Mutating a minibinder against a Domibacillus esterase

The target is an esterase from Domibacillus, possibly just one domain of it: MTNKEVKSEVPPNFKELKKSADRKSNWRGRLDAVEELGQSKSESTIKLLKRIMATDTVFKVQDAAYRELKKWGEDVSQPPKKKGDAIKDVSKILLRIKKSLPKDHTFDEFEEKLKKMRLDVYDTYEGEKGAEFGKWLKETWESLRAK

The starting minibinder: SFSEFEREIIREAFYLAAELMEIKLEEAESLEELKEEIEDVLKEFKEYLKQANLLDPEIERILAQALRDVRKAVKKEDVKKAIKKFKKAFREYL

Predicted structure:
């Protein structure tokens, strides 16, 4: 196998792709990086995609890494789709943020505080919930027992 | 000084950054790559804390020392020692 599909070299922008793939605040950027990494099979890109498949908090990103690895013939199993708790104890985290605000705060203030203090949690649930994220976050905030 | 809630956020961010630095130490194929990636982790950790208003002068001093130690490194073992020193200093801060 000597064509460009079997490359021994990393892509020229590999440093930028690794940085995007490691950014916990931008699941879309991680997804784009995974898909671009999938264009250049190498020892380094295989290793990086295996780590992303195993560890990313957003299933879409994990699954994209899996698909690129399978395309290359790697012996990997599809990661299980996450149910409910993409981040352990997310309800406790959100409650602590709600409690850190005045009792009469608005949802917008809660959302801004969450983004400021735990952008990684915000990003993970935006990626996991998709179109339902805004509704889920507001309903969760309303249901939290603050006081 | 920071509340218990704020300290928990700082502690969690530190553990995530420390874990990523260990991954970079294992994955890097050259000293140049390792130094750049560790600097990026430290800078992103600092920026996260700054945006959350969790960056005080003592944290800044610890981070500045770690960046200096990494930049001066001439071999991978120097970077490993810098990471160890950084982690020790930050744990003592916490």
């Amino acid at each position: 196998m000597t064509n460009k599909e079997v490359k021994s070299e990393v892509p020229p922008n590999f440093k930028e792709l690794k940085k995007s793939a490691d950014r916990k605040s931008n699941w879309r950027g991680r997804l784009d990086a995974v898909e671009e990494l999938g264009q250049s099979k190498s020892e380094s890109t295989i290793k990086l995609l295996k780590r992303i498949m195993a560890t990313d908090t957003v299933f879409k990103v994990q699954d994209a890494a899996y698909r690129e690895l399978k395309k290359w013939g790697e012996d990997v199993s599809q990661p299980p789709k996450k149910k409910g708790d993409a981040i352990k104890d997310v309800s406790k985290i959100l409650l602590r943020i709600k409690k850190s605000l005045p009792k009469d705060h608005t949802f917008d203030e809660f959302e801004e505080k969450l983004k400021k203090m735990r952008l990684d949690v915000y990003d993970t649930y935006e990626g996991e919930k998709g179109a339902e994220f805004g509704k889920w976050l507001k309903e969760t905030w309303e249901s939290l027992r603050a006081k | 000084s920071f509340s218990e809630f704020e300290r928990e956020i700082i502690r969690e961010a530190f553990y995530l950054a420390a874990e990523l630095m260990e991954i970079k130490l294992e994955e890097a194929e050259s000293l140049e790559e390792l130094k750049e990636e560790i600097e990026d982790v430290l800078k992103e950790f600092k920026e996260y804390l700054k945006q959350a208003n969790l960056l005080d002068p003592e944290i800044e001093r610890i981070l500045a020392q770690a960046l200096r130690d990494v930049r001066k490194a001439v071999k991978k073992e120097d970077v490993k020692k810098a990471i160890k020193k950084f982690k020790k200093a930050f744990r003592e801060y916490l």

All structures and binding outcomes here are computational predictions, and none has been measured.

1. Q: Do the binder mutations L16->I and E33->S give the target a stronger partner than the starting baseline? A: No, an equivalent one is predicted. In helix 1, L16 only grazes target D120, and isoleucine grazes both D120 and target K24. In helix 2, serine gives up E33's salt bridge to target K18, which suggests that bridge is dispensable. The baseline stays.

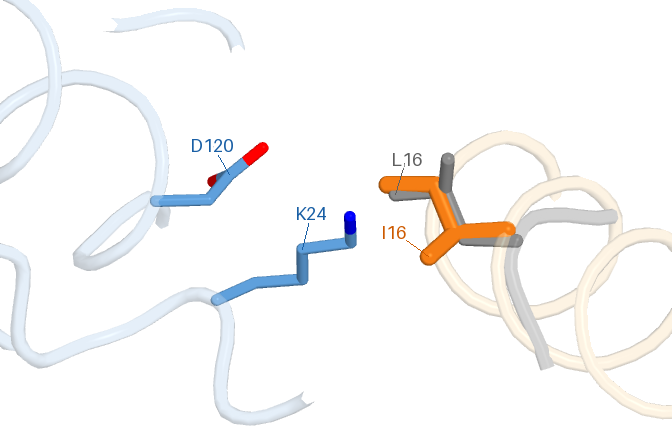
L16->I near target K24 and D120, with the old side chain gray, the new one orange and target residues blue. Each close-up shows one of several predicted models, with close polar atoms joined by dashes; a bond that most other predictions lack is treated as absent in the text.

2. Q: Is binding lost with E8->I and E29->F? A: Yes, predicted binding declines sharply. In the baseline, E8 in helix 1 forms a salt bridge with target R96, and loop residue E29 hydrogen-bonds to target S44. Neither hydrophobic replacement can make those bonds, but the mutant has no reliable pose to show which change matters.

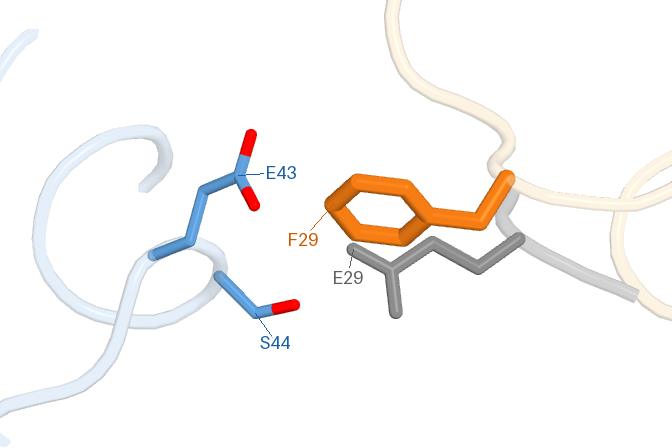
E29->F with target E43 and S44.

3. Q: How do L16->G and E27->A affect recognition of the target? A: Predicted recognition suffers badly, and no convincing complex emerges. E27 in helix 1 lies against target K47 and R51 and pairs with R51's charge, while alanine has neither the reach nor the charge. Glycine may also loosen the helix.

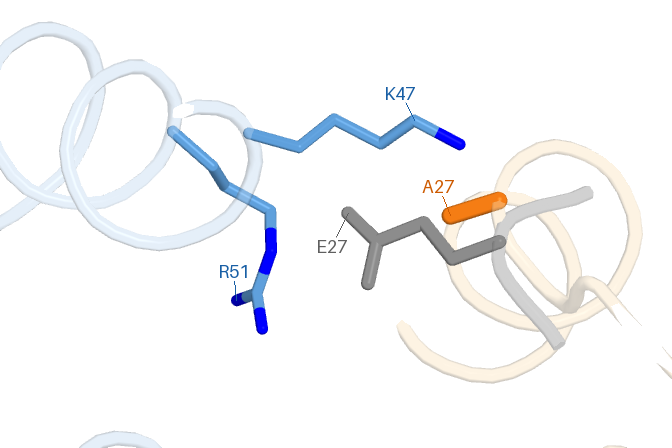
E27->A with target K47 and R51.

4. Q: Do E8->D and E37->Q make a stronger partner? A: No, a weaker one is predicted. The shorter D8 still bridges to target R96, but neutral Q37 in helix 2 loses the salt bridge to target K18 and only brushes K15 and K18. That lost charge is the likelier cause, though the mutations arrive together.

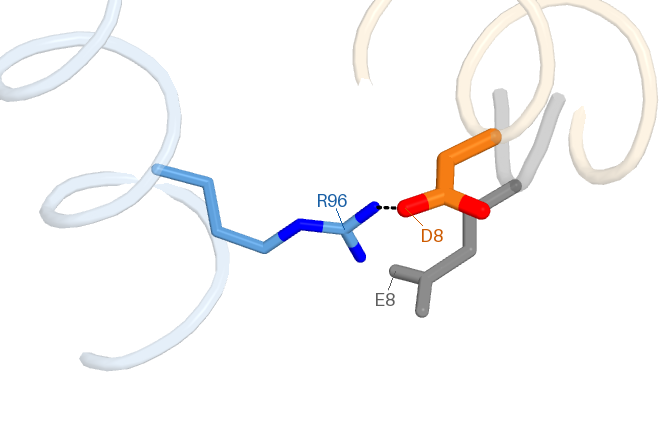
E8->D with target R96.

5. Q: Does binding decline with F5->L and E12->V? A: Yes, steeply in the prediction. F5 in helix 1 rests on target R96, I97 and S100, whereas leucine finds no lasting contact. V12 packs against target R118, which E12 only skimmed, but the binder shifts, losing I9's contact with R118 and N53's with target K116. The broad aromatic ring may anchor this end.

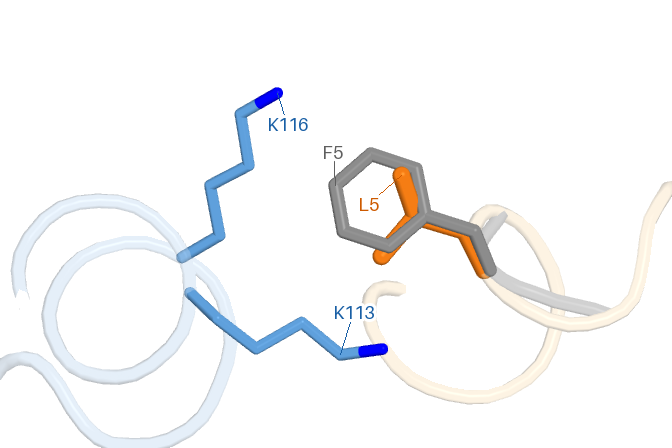
F5->L with target K113 and K116, the old binder laid onto the new pose.

6. Q: What do E27->Y and N53->E do to recognition? A: It is predicted to suffer greatly, with no dependable pose. Tyrosine puts a bulky neutral ring where E27 pairs with target R51. Loop residue N53 sits against target K116, where an acid seems chemically reasonable, so position 27 is the more natural suspect.

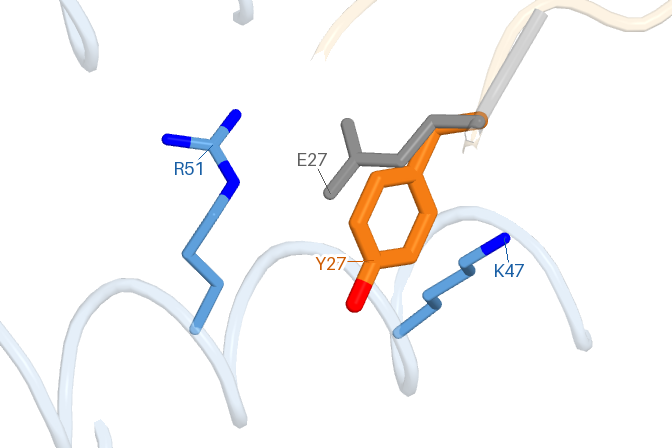
E27->Y with target K47 and R51, the mutant laid onto the baseline's pose.

7. Q: Does the target get a stronger partner from E8->I and I9->V? A: No, a comparable one is predicted. I8 trades the salt bridge for packing against target R96, so that charge pair appears optional. Next door in helix 1, V9 only grazes target M117 and R118, where I9 sat firmly. Binder F5 gains contact with M117, while N53 leaves target K116. The baseline is unchanged.

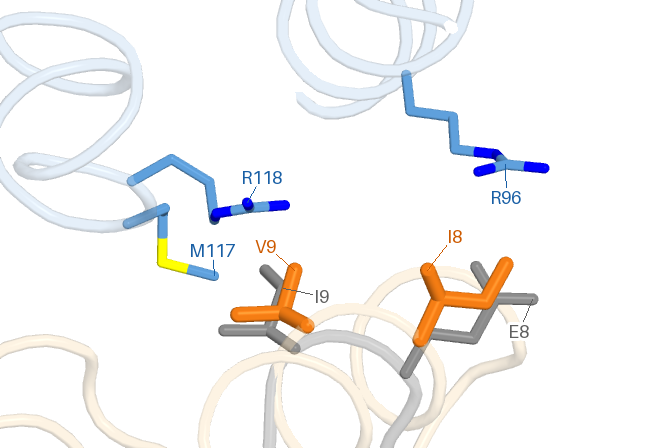
I9->V and E8->I with target R96, M117 and R118.

8. Q: Is binding lost with K24->N and E26->K? A: Yes, predicted binding drops heavily, and the pose is uncertain. Both sit in helix 1. Binder K24 bridges to target D22, despite lying near the like-charged target R51, and asparagine gives up that bridge. E26 just reaches target K47, which a lysine might repel.

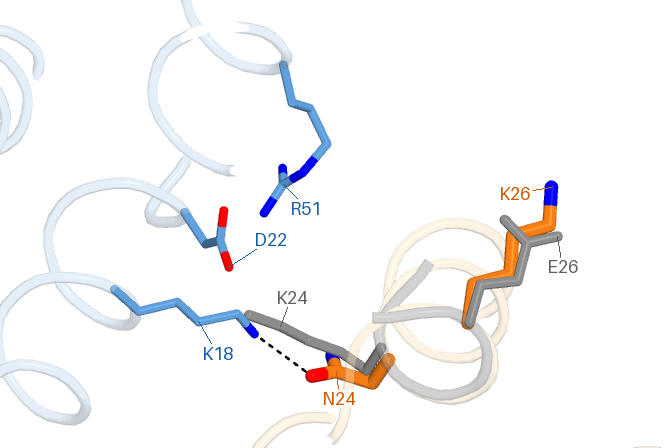
K24->N and E26->K with target K18, D22 and R51.

9. Q: How does recognition respond to I23->Q and A52->D? A: It is predicted to be far poorer, with no trustworthy pose. I23 in helix 1 leans on target R51, and A52 in helix 2 on target M117. Both nonpolar side chains become polar, and a charge pressed against methionine could be especially costly.

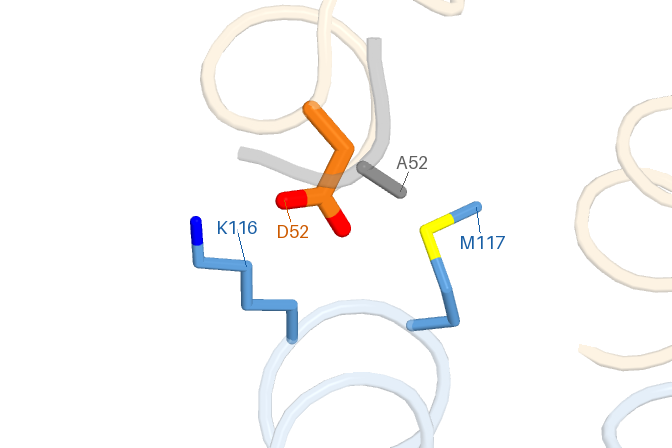
A52->D with target K116 and M117.

10. Q: Do I9->V and K76->F offer a stronger partner? A: Yes, a stronger one is predicted. This time V9 keeps the packing against target M117 and R118. Binder Q51 gains a hydrogen bond to the backbone of target K116, as N53 loses contact there. Position 76, in helix 4, makes no sustained target contact before or after, so the source of the gain is unclear. Both mutations enter the baseline.

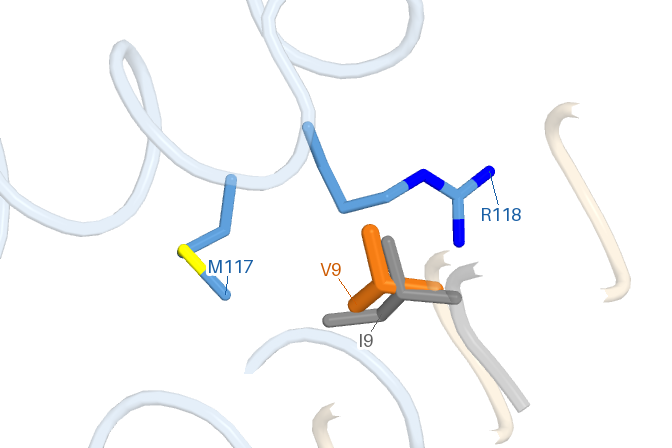
I9->V with target M117 and R118.

11. Q: Does binding fall with E27->T and E29->F? A: Yes, a large fall is predicted, and the binder cannot be placed reliably. E29 only skims target S44 in this baseline, so it has little contact to lose. Short, neutral threonine cannot replace E27's salt bridge to target R51, which may matter more.

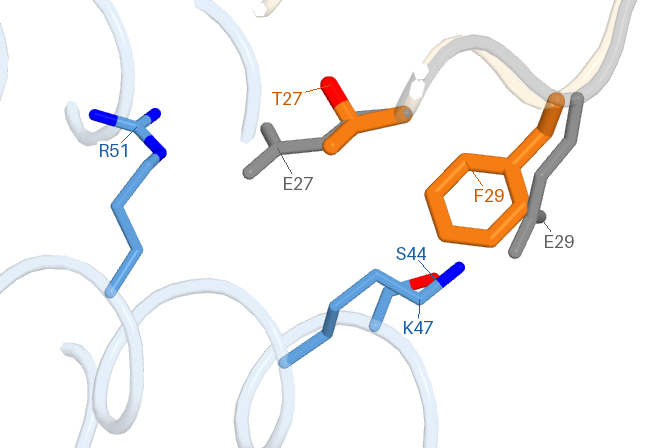
E29->F and E27->T with target S44, K47 and R51, the mutant laid onto the baseline's pose.

12. Q: What is the effect of F5->H and Q51->W on recognition? A: Predicted recognition deteriorates severely, leaving no credible pose. Histidine offers target R96, I97 and S100 a smaller, more polar ring than phenylalanine. In helix 2, bulky tryptophan replaces the glutamine that bonds to target K116's backbone. Either could be responsible.

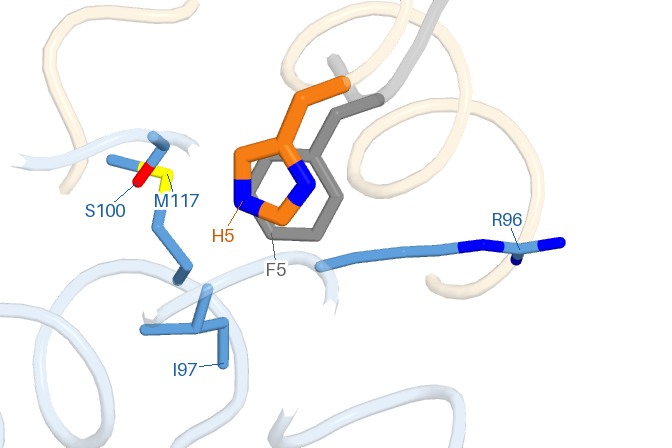
F5->H with target R96, I97, S100 and M117.

13. Q: Do E29->F and E37->D yield a stronger partner than the baseline? A: Yes, the prediction is for a stronger one. Where E29 skimmed target S44, F29 spreads across target E43, S44 and K47. D37 keeps the salt bridge to target K18 and also packs against it. Binder E26 gains a backbone hydrogen bond with K47 and E27 settles against K47, though E36 loses its bridge to target K15. The earlier failures with F29 probably depended on its accompanying mutations or background. Both mutations are carried forward.

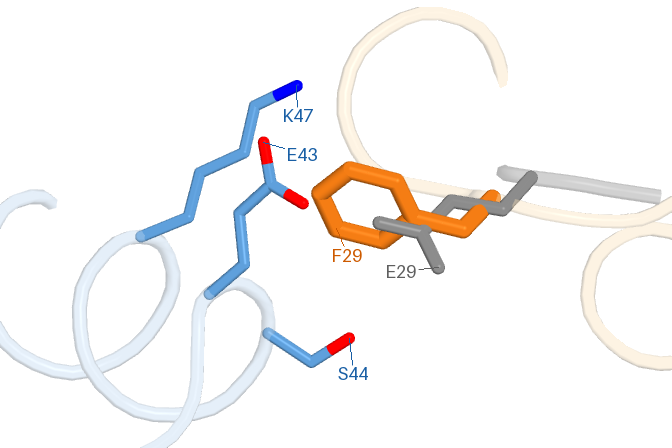
E29->F with target E43, S44 and K47.

14. Q: Is binding lost with E22->Y and I38->V? A: No, it is predicted to be preserved. Neither position, in helices 1 and 2 respectively, holds a contact with the target before or after, which fits the lack of effect. The baseline stays.

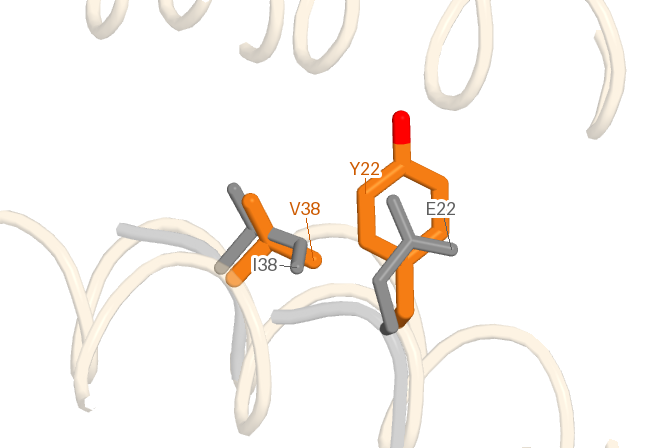
E22->Y and I38->V, with no target residue close enough to draw.

15. Q: How well is the target recognized after E27->Q and D37->N? A: Far less well, according to the prediction. Each acid becomes a similarly shaped amide, and the salt bridges to target R51 and K18 disappear. The binder adopts a different pose, with Q27 against target K24 and N37 out of contact. Charge at one or both positions likely helps orient it.

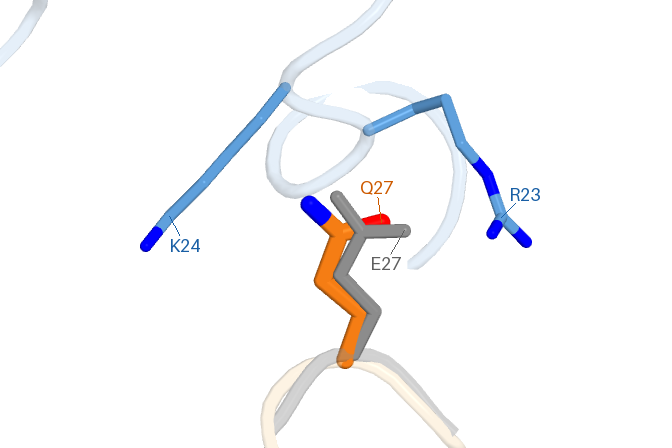
E27->Q with target R23 and K24, the old binder laid onto the new pose.

16. Q: Do K24->L and E27->I give the target a stronger partner? A: No, a much weaker one is predicted, without a reliable pose. These hydrophobic side chains cannot form helix 1's salt bridges to target D22 and R51, and presumably suit this charged patch poorly.

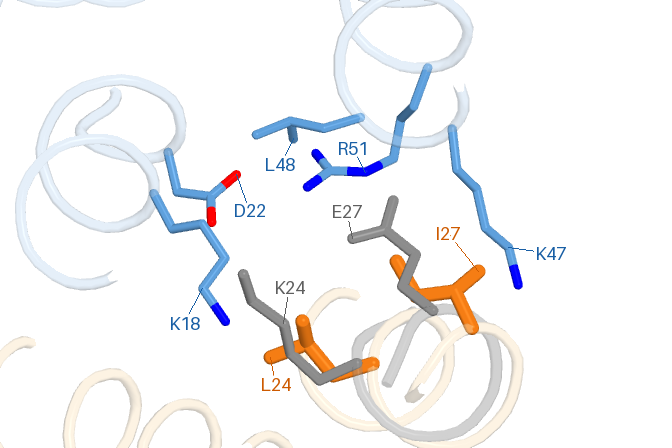
E27->I and K24->L with target K18, D22, K47, L48 and R51, the mutant laid onto the baseline's pose.

The best design is mutant 13, which carries I9->V, E29->F, E37->D and K76->F and is predicted to bind far better than the start: SFSEFEREVIREAFYLAAELMEIKLEEAFSLEELKEDIEDVLKEFKEYLKQANLLDPEIERILAQALRDVRKAVKFEDVKKAIKKFKKAFREYL

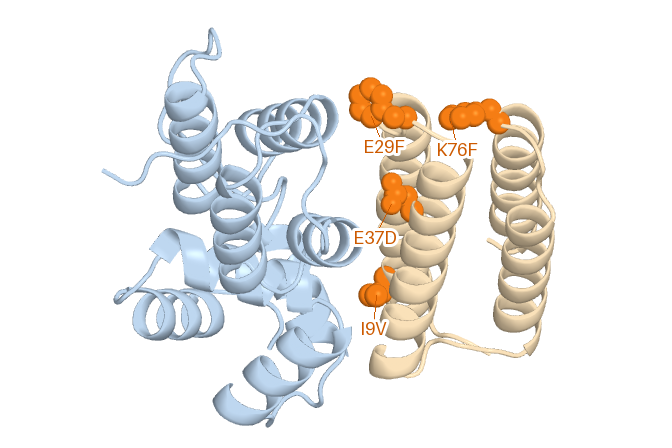
The final complex, with the target pale blue, the binder pale orange and side chains that differ from the start as orange spheres.

So what does this target want? The predictions favor acids facing its basic residues, chiefly binder E27 against target R51 and an acid at 37 against target K18, along with binder K24 opposite target D22. In the final model, binder D40 and E44 also pair with target K15 and R23.

They also favor nonpolar packing around those charges: binder F5 on target R96, I97 and S100, binder V9, A52 and L54 around target M117, I23 on target R51, and F29 across target E43, S44 and K47. Binder Y48 and Q51 add hydrogen bonds to the backbone of target M117 and K116.

The salt bridges from binder positions 8 and 33 look expendable. The predictions argue against neutralizing 27 or 37, replacing F5 or K24, or making 23 and 52 polar. Mutations always come in pairs here, so each preference is an inference, best supported at E27, where every mutant that replaces it fares far worse.